# Binding a helix and the adjoining strands of RMI2

A histidine, set in a helix beside a patch of largely hydrophobic strands, marked the site on RecQ-mediated genome instability protein 2 (RMI2) from Petrolisthes cinctipes. Its partner was a 63-residue minibinder. All structures and outcomes described here came from models, and none was checked by experiment.

Target: MKDSMAHGKFDGPALKLHAEDIQKLRKIGVHWRVDGEGPSVVLVWLQGHINSHTPDQCKVELKDGNFVVTINKCQNIPGGNTWITTGLYVMVIGEVDSTDGSINAVKIADLTTTTNTNTIHKQTWMMEVTEAKAVVTENPHLFFP

Starting binder: GLDKIKEKLKEIYPDEYDELMKEMEGKSKDEALYEFKQIVQADPWVDPEDRAELLILILKEMN

Predicted structure:
């Protein structure tokens, strides 16, 4: 088995995706795949602005471009969730729910408070997603068991 | 050079630093910069401020 678990023994690598990709998840058998193709998507890495936070329902909406993803089960993320307000630029690590493809929060971190400005995380994100997808495409045997 | 980048890497990854530097033996400056960038960009657990500082140093040196 190739080492696709570089940063987590239990979760495998978090796939860097855009919110648009999440809306394209299709279930093929027991696997969720973008457009029904490519690697099984289990753990995702998303970035964007907080569109809304509904603490009573433990939900956060993340906006990336023209697409919004609902992030569920935000009650127990590291560092708590009371800081999460509309307009903040954040990163989200989430698990794709095996049953319905919804995104369940593992980590949400504030990227707006960096000493170099929040723009470096935002400036590099599109390229990071592009590069991550290229690695998957060029190495299917490492990601497509 | 790479001195400021290596100092920051040691700060972020103190327990992994010596092994990382050993892995970089024999690599060119450009190869090392690419590997450092990949390491920090792939790590969802690094403090965002540390990530930002390191990425700036790396990208500046790559240009």
């Amino acid at each position: 088995m190739k080492d696709s678990m570089a940063h987590g023994k239990f979760d495998g690598p978090a796939l860097k995706l855009h919110a648009e990709d999440i809306q394209k998840l299709r279930k093929i058998g027991v696997h969720w795949r973008v457009d029904g193709e490519g690697p099984s998507v289990v753990l995702v890495w998303l970035q964007g602005h907080i569109n809304s936070h509904t603490p009573d329902q433990c939900k956060v909406e993340l906006k990336d471009g023209n697409f919004v993803v609902t992030i569920n089960k935000c009650q127990n993320i590291p560092g708590g969730n009371t800081w999460i307000t509309t307009g903040l630029y954040v990163m989200v690590i989430g698990e794709v729910d095996s049953t319905d493809g919804s995104i369940n929060a593992v980590k949400i971190a504030d990227l707006t408070t960096t000493t170099n400005t929040n723009t470096i995380h935002k400036q590099t994100w599109m390229m990071e997603v592009t590069e991550a997808k290229a690695v998957v495409t060029e190495n299917p045997h490492l990601f497509f068991p | 050079g790479l001195d400021k980048i290596k100092e920051k890497l040691k700060e972020i990854y103190p327990d992994e630093y010596d092994e990382l530097m050993k892995e970089m033996e024999g690599k060119s400056k450009d190869e090392a910069l690419y590997e450092f960038k990949q390491i920090v960009q792939a790590d969802p657990w690094v403090d965002p401020e540390d990530r930002a500082e390191l990425l700036i140093l790396i990208l500046k040196e790559m240009n």

The binder's fourth helix met that histidine, H121, through P48, R51 and A52, and touched the target's I120 through I56 and L59. The preceding loop lay against the target's W45, I93 and K107. Binder residues K37 and R51 formed salt bridges with the target's E131 and E128, respectively. Each variant was compared with the working design, the best one up to that point.

## 1. Position 48

Substituting P to M at position 48 was predicted to be advantageous. At the start of the fourth helix, proline had touched the target's L111 and made a backbone hydrogen bond to H121. Methionine kept both and also reached M91, probably because its long, flexible side chain suited this hydrophobic patch. Nearby, the binder's W45 gained contact with the target's I93 and V106, and its V46 a backbone hydrogen bond to K107. This variant became the working design.

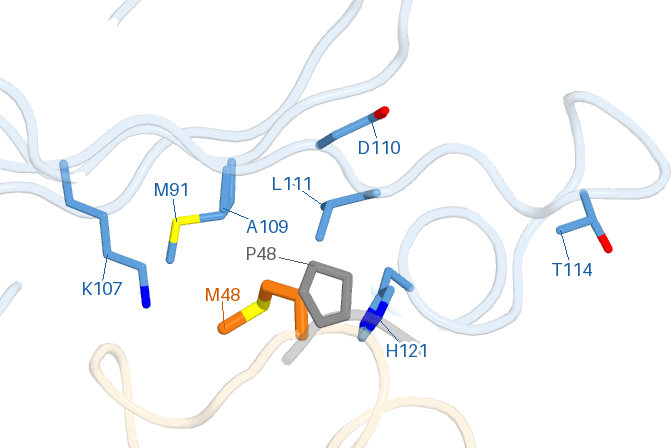
P to M at position 48, with the old side chain gray, the new one orange and target residues, including M91, L111 and H121, blue. Throughout, dashed lines are the polar contacts of just the one model drawn; a bond that most other predictions lack is treated as absent in the text.

## 2. Positions 13 and 51

Together, Y to D at position 13 and R to S at position 51 were predicted to be severely damaging. No reliable binding arrangement emerged. Y13, in a loop, had touched the target's K2. R51 had lain against the target's W45 and H121, hydrogen-bonded to H121 and paired with E128. Serine's short reach was a plausible cause, although the substitutions were not separated.

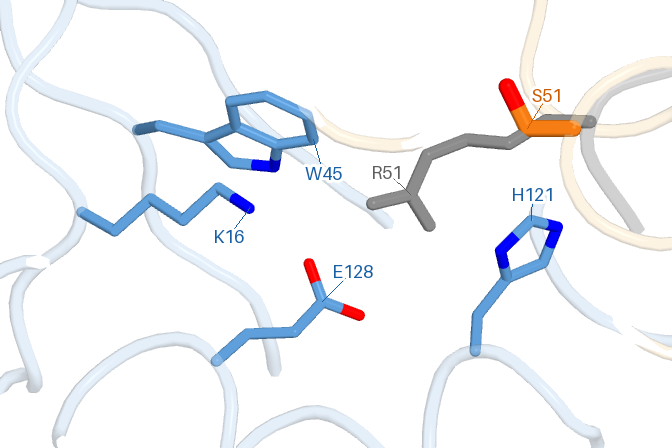
R to S at position 51, overlaid on the earlier pose, with target K16, W45, H121 and E128.

## 3. Positions 20 and 41

The pair L to F at position 20 and Q to N at position 41 was predicted to be tolerated, with no real gain. Neither residue at position 20, in the second helix, touched the target consistently. In the third helix, N41 retained glutamine's backbone hydrogen bond to the target's K16 and its contact with E128. The binder shifted somewhat, and the variant was not retained.

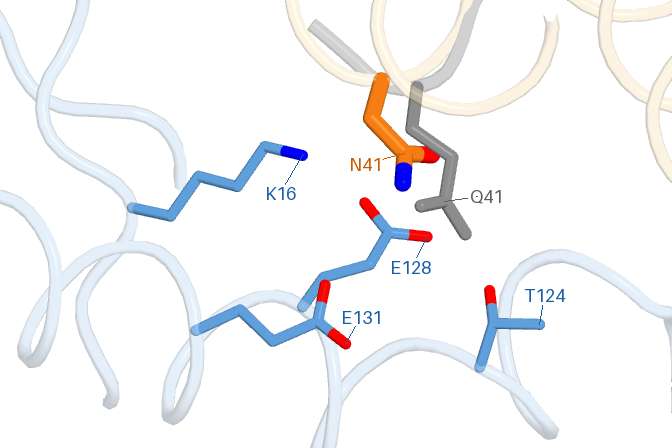
Q to N at position 41, near target K16, T124, E128 and E131.

## 4. Position 41

Alone, Q to N at position 41 was predicted to be neutral. The contacts with the target's K16 and E128 persisted, as was reasonable for a shorter amide whose hydrogen bond came from the backbone. The working design kept glutamine.

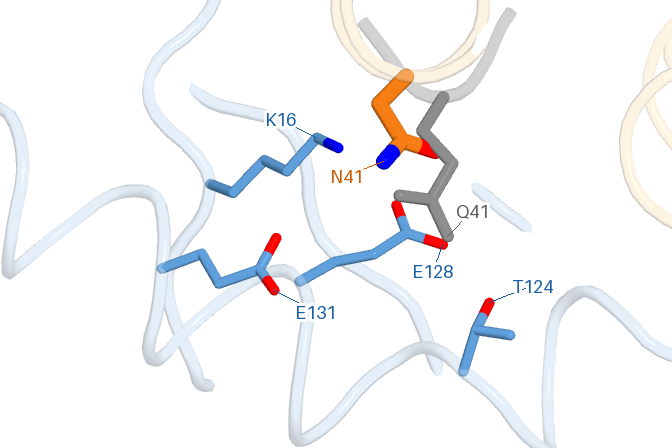
Target K16, T124, E128 and E131 around Q to N at position 41.

## 5. Positions 43 and 51

Severe damage was predicted for D to Q at position 43 combined with R to G at position 51. The complex could not be modelled with confidence. The loop residue D43 had only grazed the target's W45, whereas glycine removed the side chain that linked the target's W45, H121 and E128. This second failure without R51 suggested that the arginine mattered, though again without isolating it.

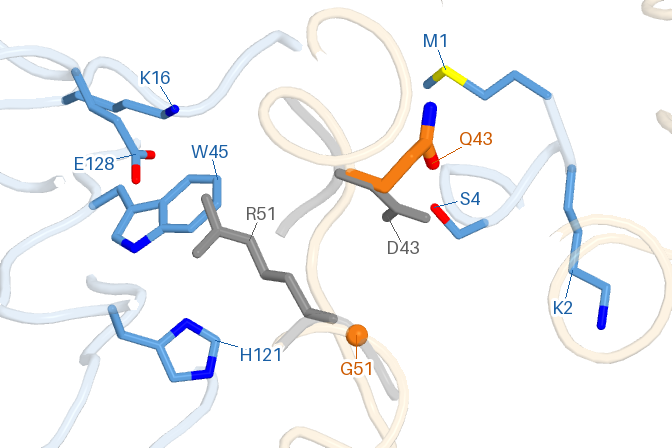
R to G at position 51 and D to Q at position 43, overlaid on the earlier pose, with target K2, W45, H121 and E128.

## 6. Positions 41 and 52

Introducing Q to R at position 41 with A to V at position 52 was predicted to be highly damaging. The binder found no dependable placement. Arginine brought positive charge near the target's K16, while valine added a branched side chain where alanine already touched H121. Either repulsion or crowding could have contributed.

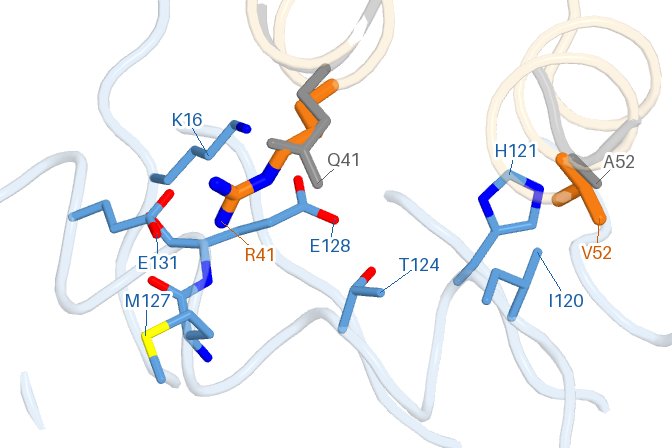
Q to R at position 41 and A to V at position 52, overlaid on the earlier pose, with target K16, I120, H121 and E128.

## 7. Positions 41 and 52

For Q to N at position 41 with A to G at position 52, the prediction was advantageous. N41 kept the backbone bond to the target's K16 but lost contact with E128. G52 only brushed T117, I120 and H121, while the binder's E49 came to rest against T117. Since N41 alone had been neutral, glycine was the likely source of the gain, perhaps by letting the two helices fit together more comfortably. Both substitutions entered the working design.

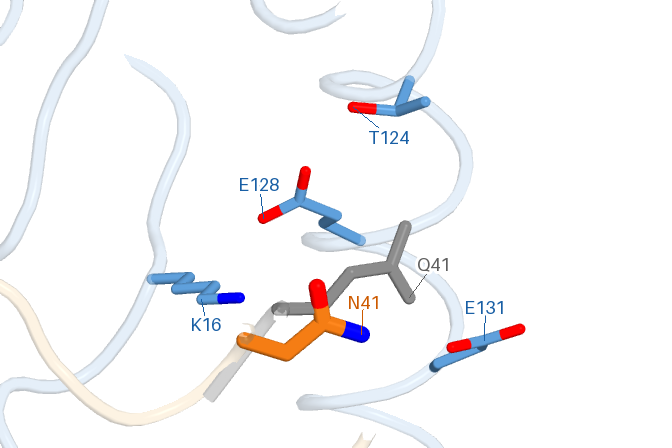
Q to N at position 41, beside target K16, E128 and E131.

## 8. Positions 19 and 52

Combining E to K at position 19 and G to T at position 52 was predicted to be strongly damaging. No trustworthy pose was obtained. The first reversed a charge in the second helix at the fringe of the target's K2. The second placed a branched side chain facing T117, I120 and H121, where space was probably scarce.

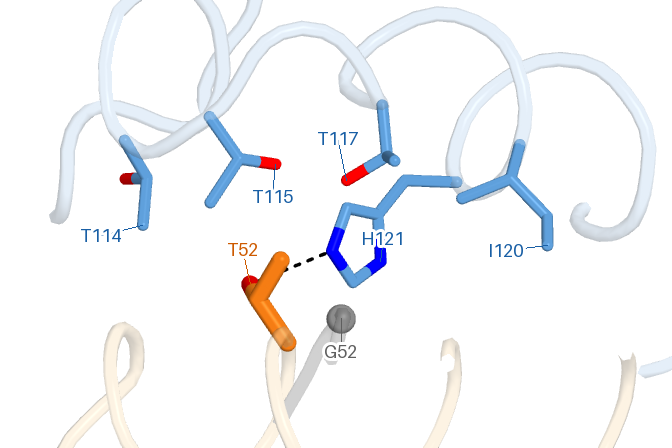
G to T at position 52, with target T117, I120 and H121.

## 9. Positions 44 and 49

The substitutions P to Y at position 44 and E to W at position 49 were predicted to be tolerated. Y44 kept proline's contacts with the target's W45, I93 and K107, touched A14 and hydrogen-bonded to the backbone of G12. W49 exchanged the target's T117 for T113 and T114. As the pose shifted, the binder's W45 left I93 for P78. The larger rings brought no net benefit and were not adopted.

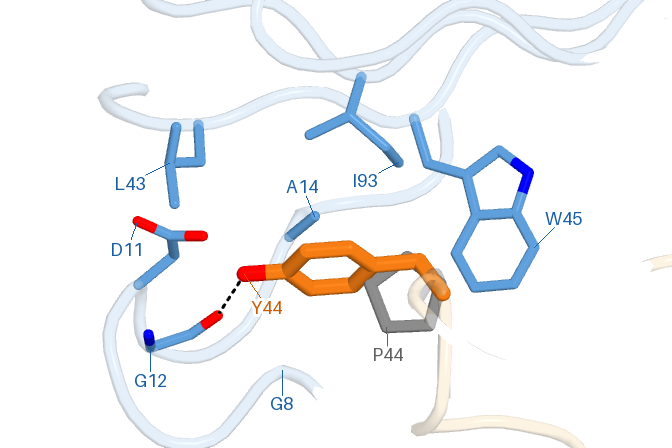
P to Y at position 44, with target G12, A14, W45 and I93.

## 10. Positions 48 and 56

A variant carrying M to I at position 48 and I to E at position 56 was predicted to be damaging. I48 touched the target's A109, L111 and H121 but missed M91. Farther along the helix, E56 lost the target's N116 and put a charge against hydrophobic I120. The binder moved, losing its W45 contact with I93, its V46 bond to K107 and its E49 contact with T117. Either substitution might have been responsible.

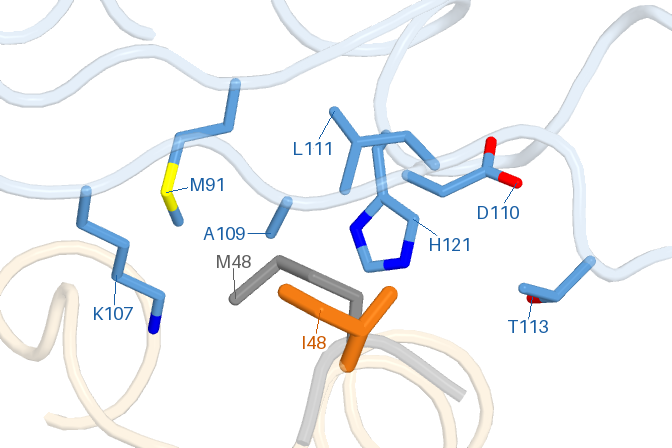
M to I at position 48, with target M91, A109, L111 and H121.

## 11. Position 41

Changing N to R at position 41 was predicted to be tolerated. Arginine preserved the backbone bond to the target's K16, touched E128 and formed a salt bridge with E131. Its proximity to positively charged K16, and the binder's loss of contact between E49 and T117, may have offset these gains. N41 stayed, but the result pointed to valine as the likelier problem in variant 6.

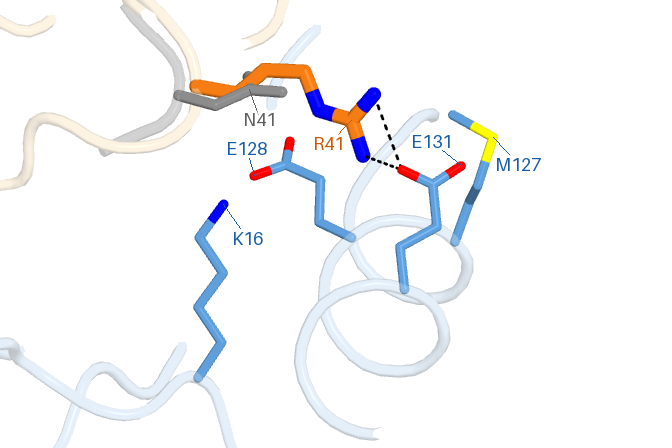
N to R at position 41, among target K16, E128 and E131.

## 12. Positions 23 and 52

With E to F at position 23 and G to T at position 52, the predicted effect was severely damaging. The binder again lacked a credible pose. E23, in the second helix, had made no lasting target contact, so suspicion fell on threonine crowding the target's helix.

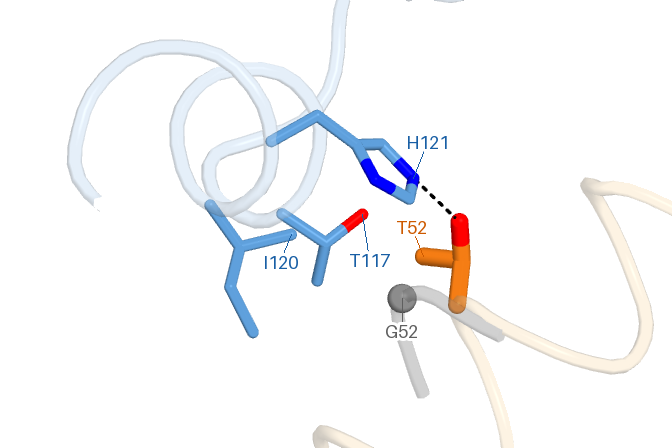
Target T117, I120 and H121 around G to T at position 52.

## 13. Position 52

By itself, G to D at position 52 was predicted to be highly damaging. No convincing complex formed. Where glycine had skimmed the target's T117, I120 and H121, aspartate probably demanded too much room and would have had to partly bury its charge.

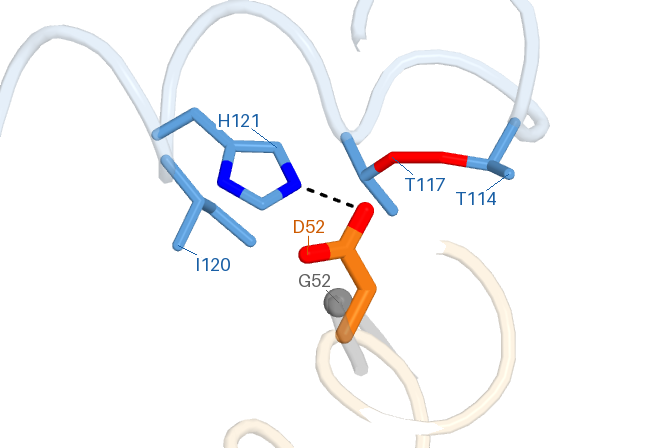
G to D at position 52, facing target T117, I120 and H121.

## 14. Positions 44 and 46

The loop substitutions P to N at position 44 and V to A at position 46 were predicted to be advantageous. N44 gave up contact with the target's W45 but kept I93, touched P13 and A14, and hydrogen-bonded to the backbones of G12 and A14, which an amide can do and proline's ring cannot. Both positions retained their backbone bonds to K107.

The binder's A42 and I56 gained contact with P13 and T117, respectively, while its Y13, W45 and E49 lost packing against M5, I93 and T117. The new hydrogen bonds offered a plausible explanation, but alanine's share was unknown. Both substitutions were carried forward.

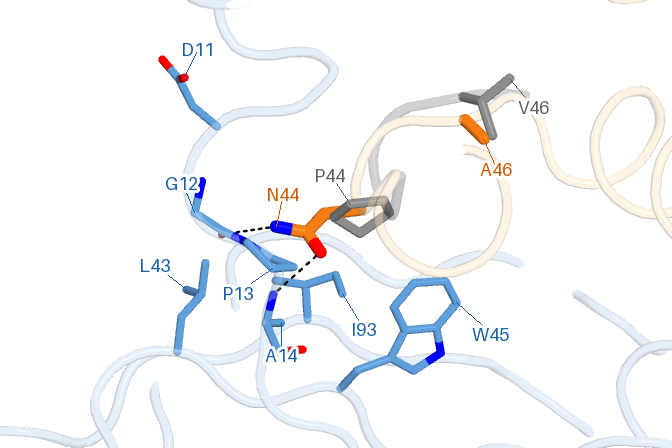
P to N at position 44 and V to A at position 46, with target G12, P13, A14 and I93.

## 15. Positions 48 and 52

Pairing M to P at position 48 with G to V at position 52 was predicted to be severely damaging. The binder could not be placed reliably. Proline presumably sacrificed contact with the target's M91, but it had supported binding in the starting model. Valine, facing H121, was thus the stronger suspect.

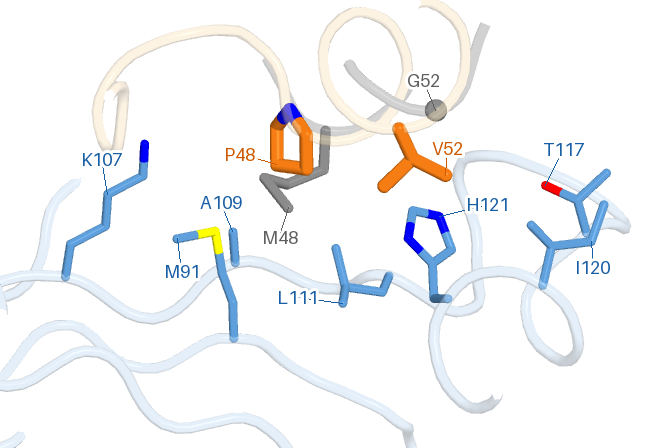
M to P at position 48 and G to V at position 52, with target M91, L111, I120 and H121.

## 16. Position 39

The substitution I to F at position 39 was predicted to be strongly damaging. Neither side chain, in the third helix, made steady target contact, yet the pose shifted. The binder's A42 and N44 lost the target's P13, and N44 lost its bond to G12, although N41 regained E128 and N44 touched the target's W45. The ring may have disturbed the binder's own packing, which the interface contacts could not establish.

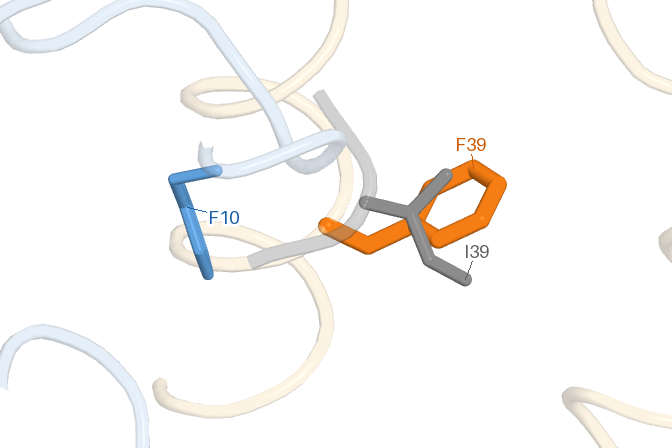
I to F at position 39, with target F10.

## 17. Positions 48 and 52

Severe damage was predicted when M to N at position 48 accompanied G to Q at position 52. No well-defined complex resulted. Asparagine offered a short polar group to the target's hydrophobic M91 and L111, and glutamine added bulk opposite T117, I120 and H121. Both were plausible liabilities.

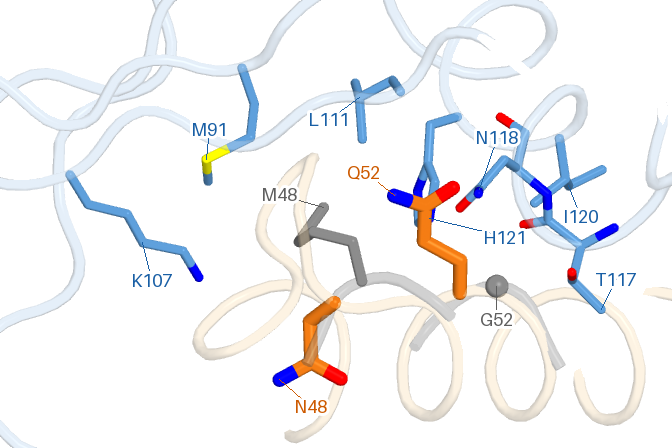
M to N at position 48 and G to Q at position 52, overlaid on the earlier pose, with target M91, L111, I120 and H121.

## What the target favored

Variant 14 was the best overall, carrying N41, N44, A46, M48 and G52. It was predicted to be far better than the starting binder, with a confidently modelled interface.

Final binder: GLDKIKEKLKEIYPDEYDELMKEMEGKSKDEALYEFKQIVNADNWADMEDRGELLILILKEMN

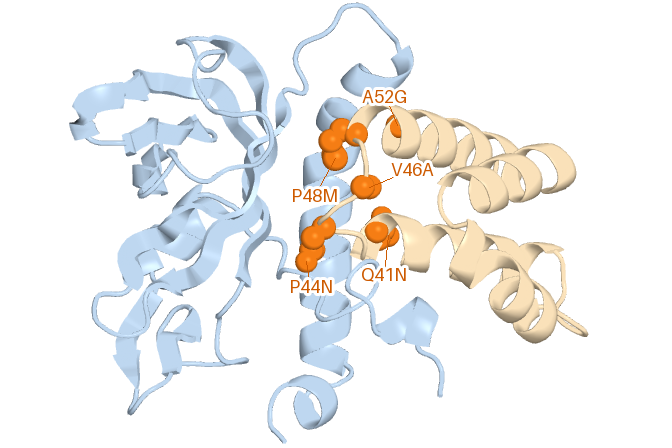
The final complex, with the target pale blue, the binder pale orange and side chains differing from the start as orange spheres.

Around the target's H121, the predictions favored a flexible hydrophobic methionine at binder position 48, reaching M91 and L111, and glycine at position 52. Every variant with a residue larger than alanine at 52 lost its pose. They also supported keeping R51, which linked H121 to E128, and hydrophobic I56 against I120, although neither was varied alone.

In the binder's loop, the models favored N44, bonded to the target's G12 and A14 backbones, together with A46, while the binder's W45 lay against V106 and K107. K37 supplied a positive partner for the target's E131. Position 41, bonded to K16 through its backbone, accepted glutamine, asparagine or arginine. The changes to avoid, on these predictions, were bulk or charge at 52, phenylalanine at 39 and, less certainly, loss of the arginine at 51.